# Nanobody design against a Rhodococcus acyl-CoA thioesterase domain-containing protein

Target sequence: MATPPEFDVWIRLLTDLDFTAQERAAVLLDALPPGLFATLTMPVAIPTIEFTAHFTPEHLTADPRTLSPWYRLRHGTAWATDTLCVDESELFDSTGRLAARARQLRRILS

Starting nanobody (numbered sequentially, not by an antibody scheme): DVQLQASGGGSVQAGGSLRLSCVASQNKSELKGMGWYRQVPGSQRERVALIGMVLIAMAGSVEGRFTISRDNAKNSIYLQMNNLKPEDSAVYYCRAFADDFYWGQGTQVTVSS

Here is the predicted structure of the unmutated complex.
């Protein structure tokens, strides 16, 4: 994370169906509000152009039924222009070990 | 248009518990999320807990001590606050996200040592 995170929170899914550990982490990383718009007064369309996530080997093979559902998320905007933004995220499991990192390029529609 | 009514604040000794409630009015039905914020005099409001359509998020300072929950039938959220500390003293505000952002009235929480 090149800048201080805009979100540094504990998160979990409300329902934990038959997701793999990778699927759970991917949904958590994708469900975030954009870091640039955390204080918006109204919703703005910010479609994803590109999303890249990398999962640690340990998390890829973990049994989600034995993992705590809670993760620590650090999320922020790496850079933004009037029309584009890039967010970066780090997701840590409940023991503090890295589970995934993500980077997302979004178009800002006005 | 969403109106929020918060309740459950009060005074308690350190180590005690309180439960906050927030009821959203039934004007527009598509609430995308709700949450709790808190503010001490002279500071900005800080995010305490959020509950959305698919996730819950909790501030690190309250993780393990506070729990947010929702009753969809009543359009309500709750904040169960356990093991309260003097640092938790603040005015607590409910917030909703729908077609816009909406704030409720604050409710005072005071934790004495």

All structures and outcomes here were predicted by a model rather than measured, and real binding may differ.

(1) F101E replaced the binder's Phe101 in CDR3, which lay against target loop residues Leu40 and Thr41. The variant performed about as well in silico as the starting sequence, which remained the working design. Glu101 only grazed Leu40, suggesting that the aromatic contact had contributed little.

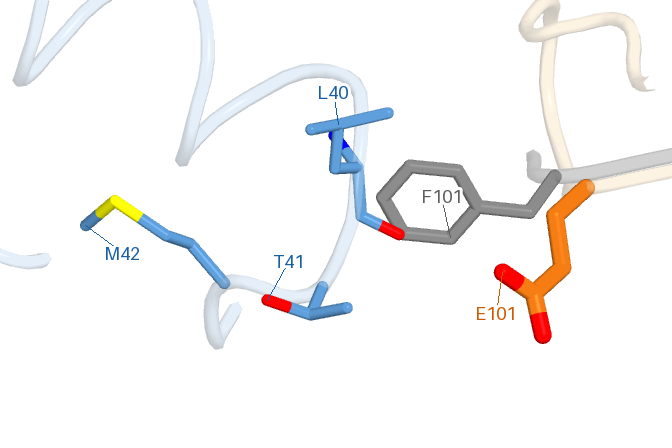
F101E beside target Leu40, Thr41 and Met42, with the old side chain in gray, the new one in orange and target residues in blue. The close-ups each come from a single predicted structure, whose polar contacts are dashed; the text follows the consensus of the predictions, so the two can differ.

(2) G52V added a side chain at the binder's Gly52 in CDR2, which only brushed target Leu14. By the model, the variant was far less likely to bind, and it was dropped. No reliable bound arrangement emerged. A branched side chain may have crowded the site or restricted a backbone that needed glycine's freedom.

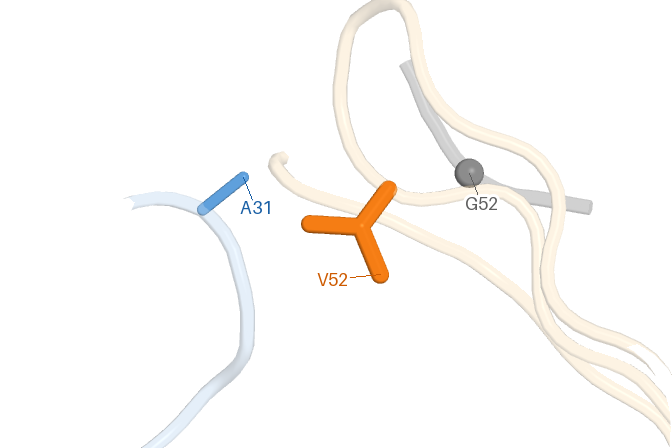
G52V with target Ala31.

(3) M58Y changed the binder's Met58 in CDR2, which made a backbone-to-backbone hydrogen bond with target Trp10 and rested against Trp70. It underperformed the working design in silico and was not kept. Tyr58 preserved both interactions, while binder Ile56 gained contact with target Arg12 and binder Ala57 with target Phe37. The contacts do not explain the loss, though flexible methionine may fit beside Trp70 better than a rigid ring.

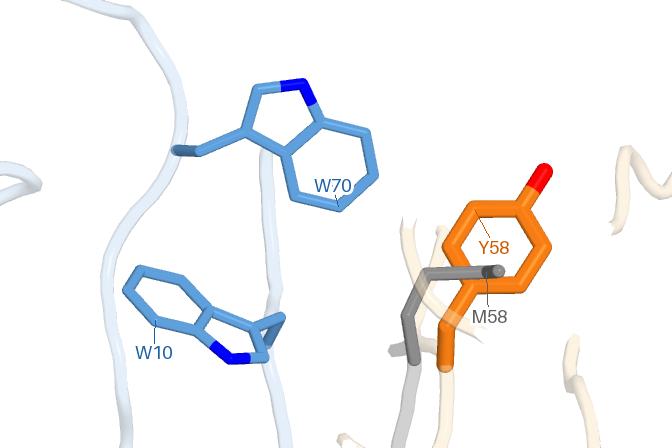
M58Y with target Trp10 and Trp70.

(4) D99E lengthened the binder's Asp99 in CDR3, which had only marginal contact with target Pro43. The predicted chance of binding was essentially unchanged, so Asp99 stayed. Glu99 was just as peripheral, and the extra methylene apparently reached nothing useful.

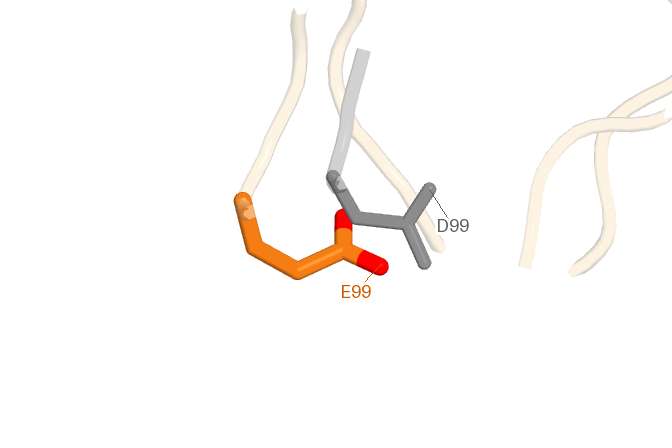
D99E, with no target residue near enough to be drawn.

(5) G52K placed a long, charged side chain at the binder's Gly52, on the edge of target Leu14. The model rated this variant less likely to bind, and glycine was retained. Lys52 hydrogen-bonded to the backbone of target Ala31, but the nanobody shifted, bringing its Leu55, Ile56 and Phe97 against target Leu13, Arg12 and Pro33, respectively. As with valine, a side chain here seemed to disturb the fit, although flexible lysine was less costly.

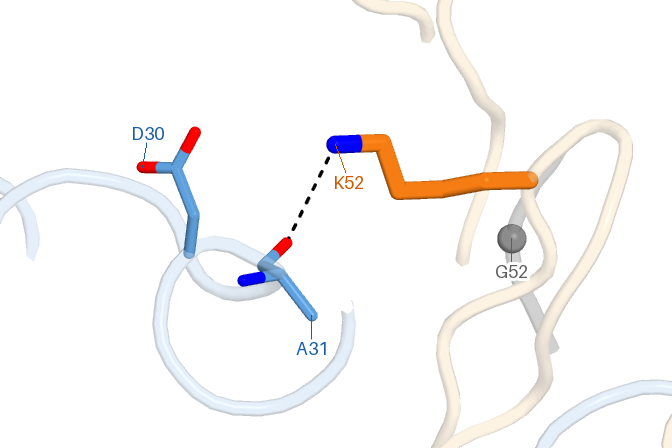
G52K with target Asp30 and Ala31.

(6) L55I moved the branch point of the binder's Leu55 in CDR2, which touched target Ala31. The variant outperformed in silico and became the working design. Ile55 kept Ala31 and also met Ile11, Arg12 and Leu13 on a target strand, while binder Phe101 gained contact with target Phe37. Isoleucine's shape probably suited this largely nonpolar patch, and branching at the beta carbon tends to favor an extended backbone.

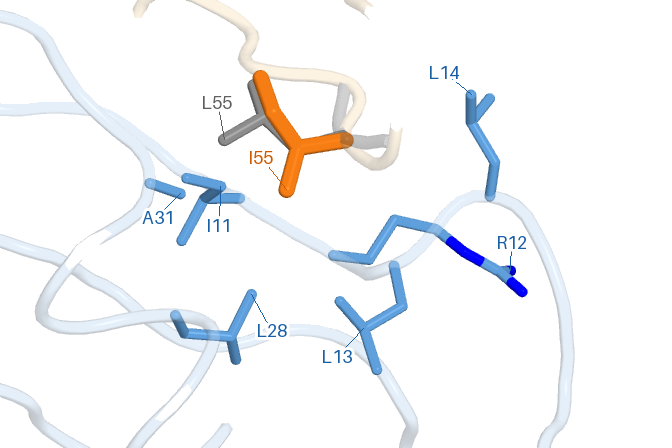
L55I with target Ile11, Arg12, Leu13, Leu14, Leu28 and Ala31.

(7) D99N removed the charge from the binder's Asp99, still at the fringe of target Pro43. The result was level with the working design in silico, and the mutation was not adopted. Asn99 made the same faint contact, so neither charge nor a little extra length appeared to matter here.

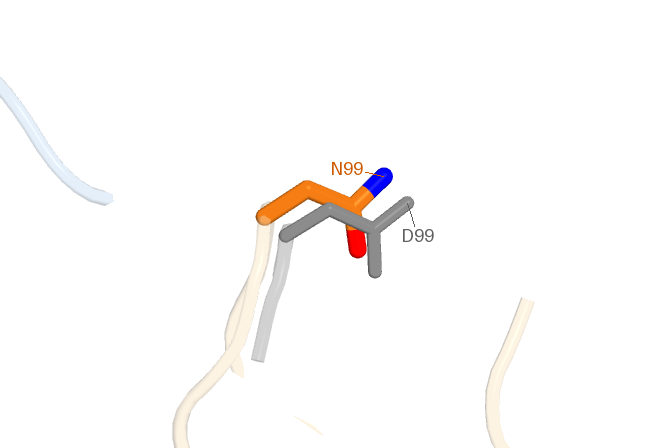
D99N, with no target residue within drawing distance.

(8) F101I exchanged the ring of the binder's Phe101, now against target Phe37, Thr41, Met42 and Pro43, for a branched aliphatic group. By the model, binding became less likely, and Phe101 stayed. Ile101 merely skimmed Thr41. Lost packing is an incomplete explanation, however, because glutamate had also given up contact here without a penalty, albeit in the starting sequence.

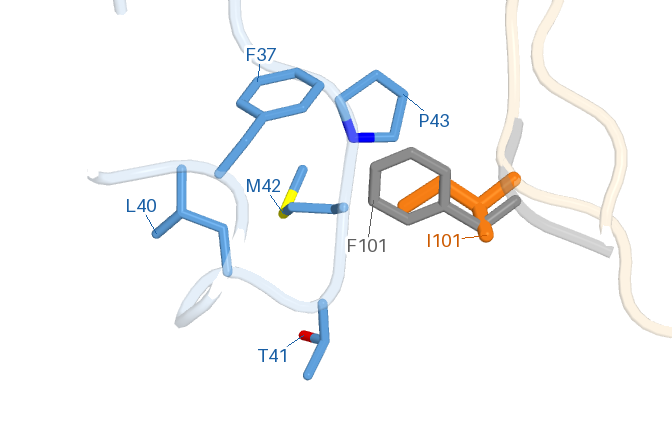
F101I with target Phe37, Leu40, Thr41, Met42 and Pro43.

(9) I55V trimmed one carbon from the binder's Ile55, which contacted target Ile11, Arg12, Leu13 and Ala31. This variant underperformed in silico and was discarded. Val55 reached only Ile11 and Ala31. Since valine is also beta-branched, branching alone seemed insufficient, and the patch probably needed isoleucine's extra length as well.

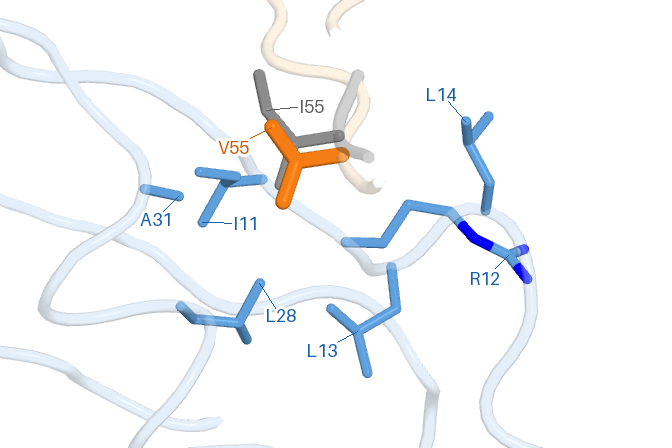
I55V with target Ile11, Arg12, Leu13, Leu14, Leu28 and Ala31.

(10) F101W enlarged the aromatic ring of the binder's Phe101, which lay along target Phe37, Thr41, Met42 and Pro43. The model found it about as likely to bind as the working design, which was left alone. Trp101 had no consistent contact with the target. Packing at this position therefore looked dispensable, leaving the isoleucine penalty unexplained.

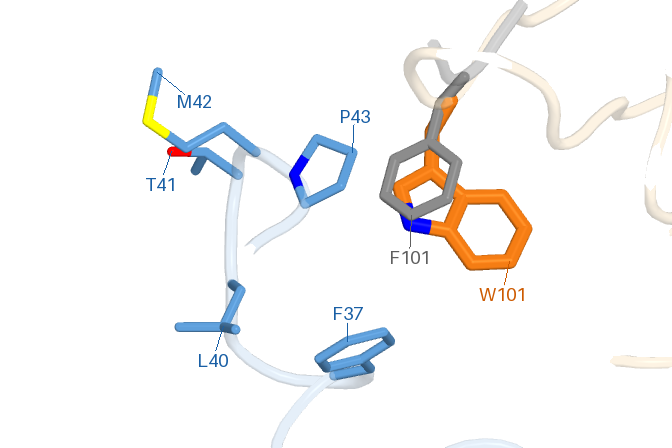
F101W with target Phe37, Leu40, Thr41, Met42 and Pro43.

(11) I56R introduced a positive charge at the binder's Ile56 in CDR2, which shared a backbone hydrogen bond with target Arg12 and sat against Leu14 and Trp70. The variant underperformed by a wide margin in silico and was rejected. Arg56 kept those interactions and also pressed against Arg12. Elsewhere, binder Arg47 met target Val9, binder Phe97 met target Pro33, and binder Arg95 hydrogen-bonded to the target's Phe37 backbone. These gains were probably outweighed by placing a charge between nonpolar residues and next to another arginine.

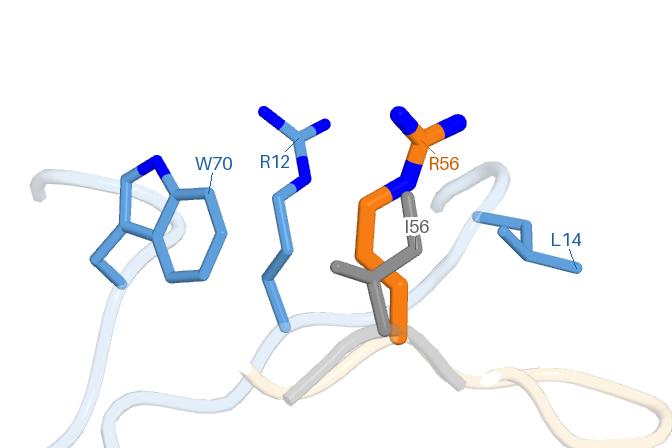
I56R with target Arg12, Leu14 and Trp70.

(12) I56M put an unbranched, uncharged side chain in place of the binder's Ile56, which contacted target Leu14 and Trp70 and bonded to the Arg12 backbone. Its performance in silico was comparable, and Ile56 remained. Met56 touched the same residues as Arg56 had and kept the backbone bond, pointing to charge as the likelier cause of arginine's penalty.

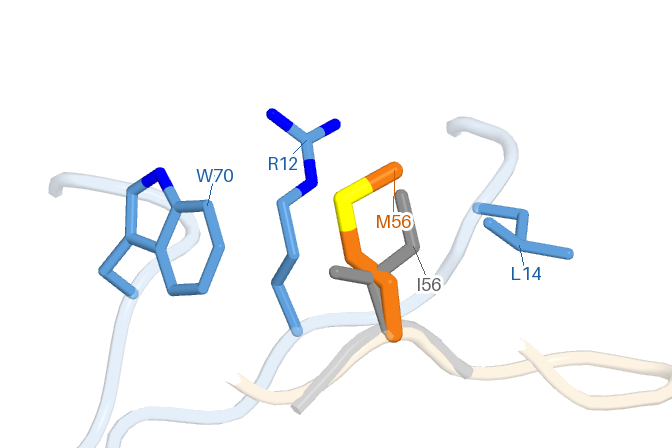
I56M with target Arg12, Leu14 and Trp70.

(13) A57I enlarged the binder's Ala57 in CDR2, which by now touched target Val9 and Ile11. The variant was more likely to bind, by the model, and took over as the working design, carrying L55I/A57I. Ile57 kept both contacts and reached target Leu32, plausibly filling hydrophobic space that alanine had left empty. The gain came even though binder Ile55 lost contact with target Arg12 and Leu13, and binder Phe101 with target Phe37.

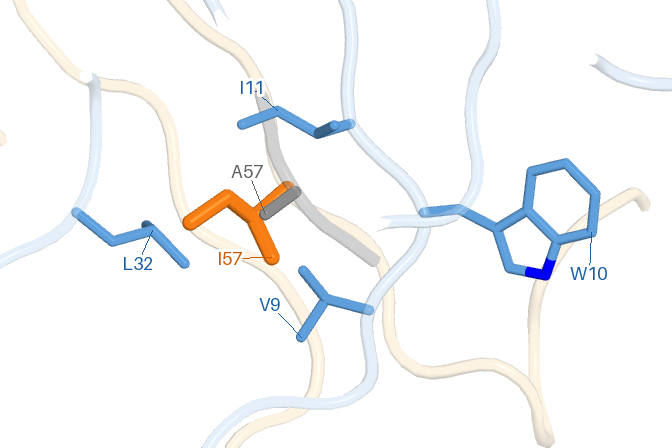
A57I with target Val9, Trp10, Ile11 and Leu32.

(14) I55G removed the side chain of the binder's Ile55, now resting on target Ile11 and Ala31. Binding was predicted to be far less likely, so Ile55 was kept. Gly55 made only glancing contacts with target Arg12, Leu13, Leu14, Leu36 and Phe37. The nanobody shifted, with its Ile57 meeting target Phe37 and its Phe97 meeting target Leu40. The loss of a hydrophobic anchor, together with a looser backbone, was the likely cause.

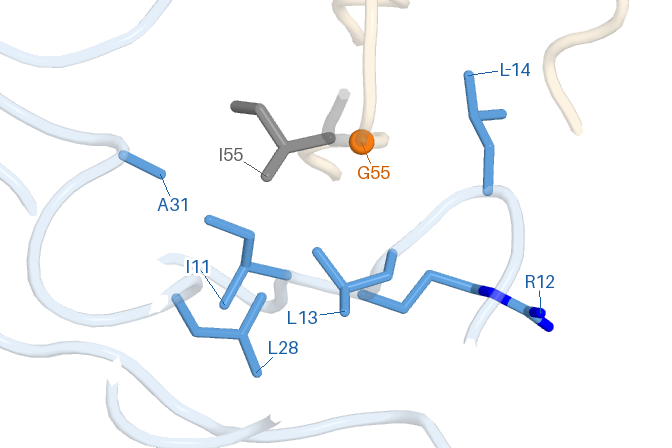
I55G with target Ile11, Arg12, Leu13, Leu14, Leu28 and Ala31.

(15) D100A removed the carboxylate of the binder's Asp100 in CDR3, which lightly touched target Thr41, Met42 and Pro43. The variant matched the working design in silico and was not carried forward. Ala100 brushed only Pro43, suggesting that this acidic residue, like its neighbor Asp99, added little.

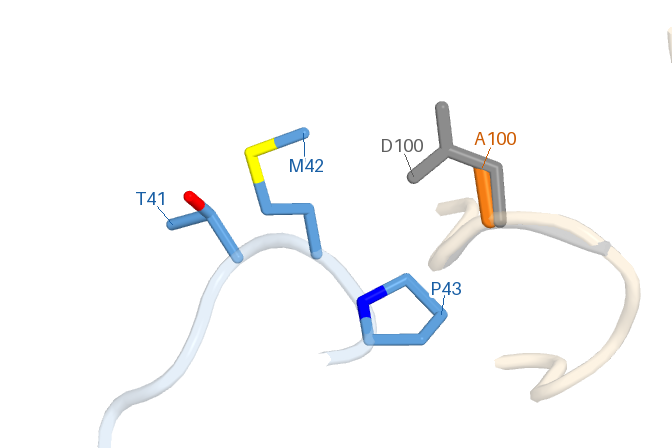
D100A with target Thr41, Met42 and Pro43.

(16) I57Y substituted an aromatic ring for the binder's Ile57, which nestled among target Val9, Ile11 and Leu32. It heavily underperformed in silico, and Ile57 stayed. Tyr57 kept Val9 and found Phe37 but lost Ile11 and Leu32. The space that accepted isoleucine was probably too tight for a rigid ring with a polar tip.

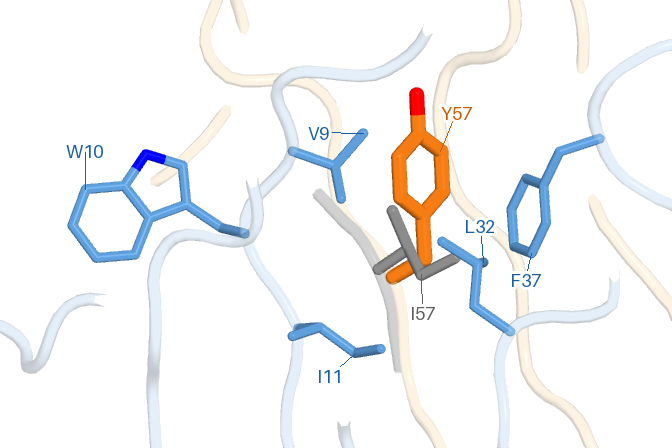
I57Y with target Val9, Trp10, Ile11, Leu32 and Phe37.

(17) I51G stripped the side chain from the binder's Ile51 in CDR2, which leaned on target Leu14. The model judged the variant far less likely to bind, and it was set aside. Gly51 had no lasting target contact. Isoleucine probably both covered Leu14 and helped CDR2 hold its shape.

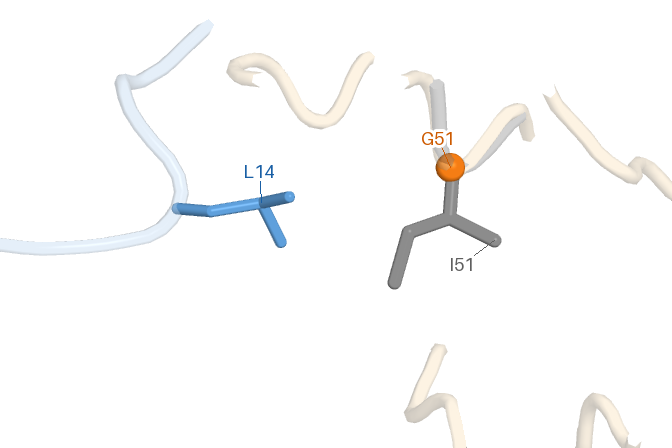
I51G with target Leu14.

The best design was L55I/A57I, which far outperformed the starting nanobody in silico, although its interface was predicted with only moderate confidence.

Final sequence: DVQLQASGGGSVQAGGSLRLSCVASQNKSELKGMGWYRQVPGSQRERVALIGMVIIIMAGSVEGRFTISRDNAKNSIYLQMNNLKPEDSAVYYCRAFADDFYWGQGTQVTVSS

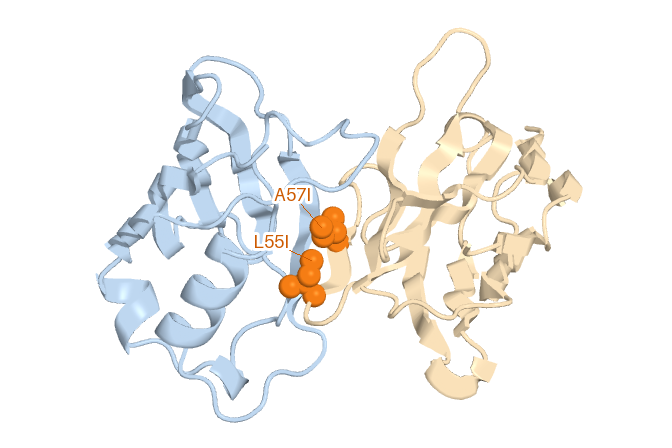
The final complex, with the target in pale blue, the binder in pale orange and the side chains changed by L55I/A57I as orange spheres.

The predictions favored a binder whose CDR2 ran alongside the target's strand, with backbone hydrogen bonds from binder Val54, Ile56 and Met58 to target Leu14, Arg12 and Trp10, respectively. Nonpolar side chains of the right size completed this core. Isoleucine was preferred at binder position 55, against target Ile11 and Ala31, and at 57, against target Val9, Ile11 and Leu32. Position 56 accepted isoleucine or methionine beside target Leu14 and Trp70, methionine did better than tyrosine at 58, and Ile51 covered target Leu14.

The model disfavored valine or lysine in place of Gly52, shorter residues at 51 or 55, arginine at 56 and tyrosine at 57, and extra contacts did not reliably signal improvement. CDR3 was more tolerant: substitutions at 99 and 100 were neutral, and only isoleucine hurt at 101, beside the target loop from Leu40 to Pro43. Binder Arg47 and Glu63 in the framework touched target Phe7 and Trp10, and binder Arg95 hydrogen-bonded to the target's Leu40 backbone, but these three positions were never varied.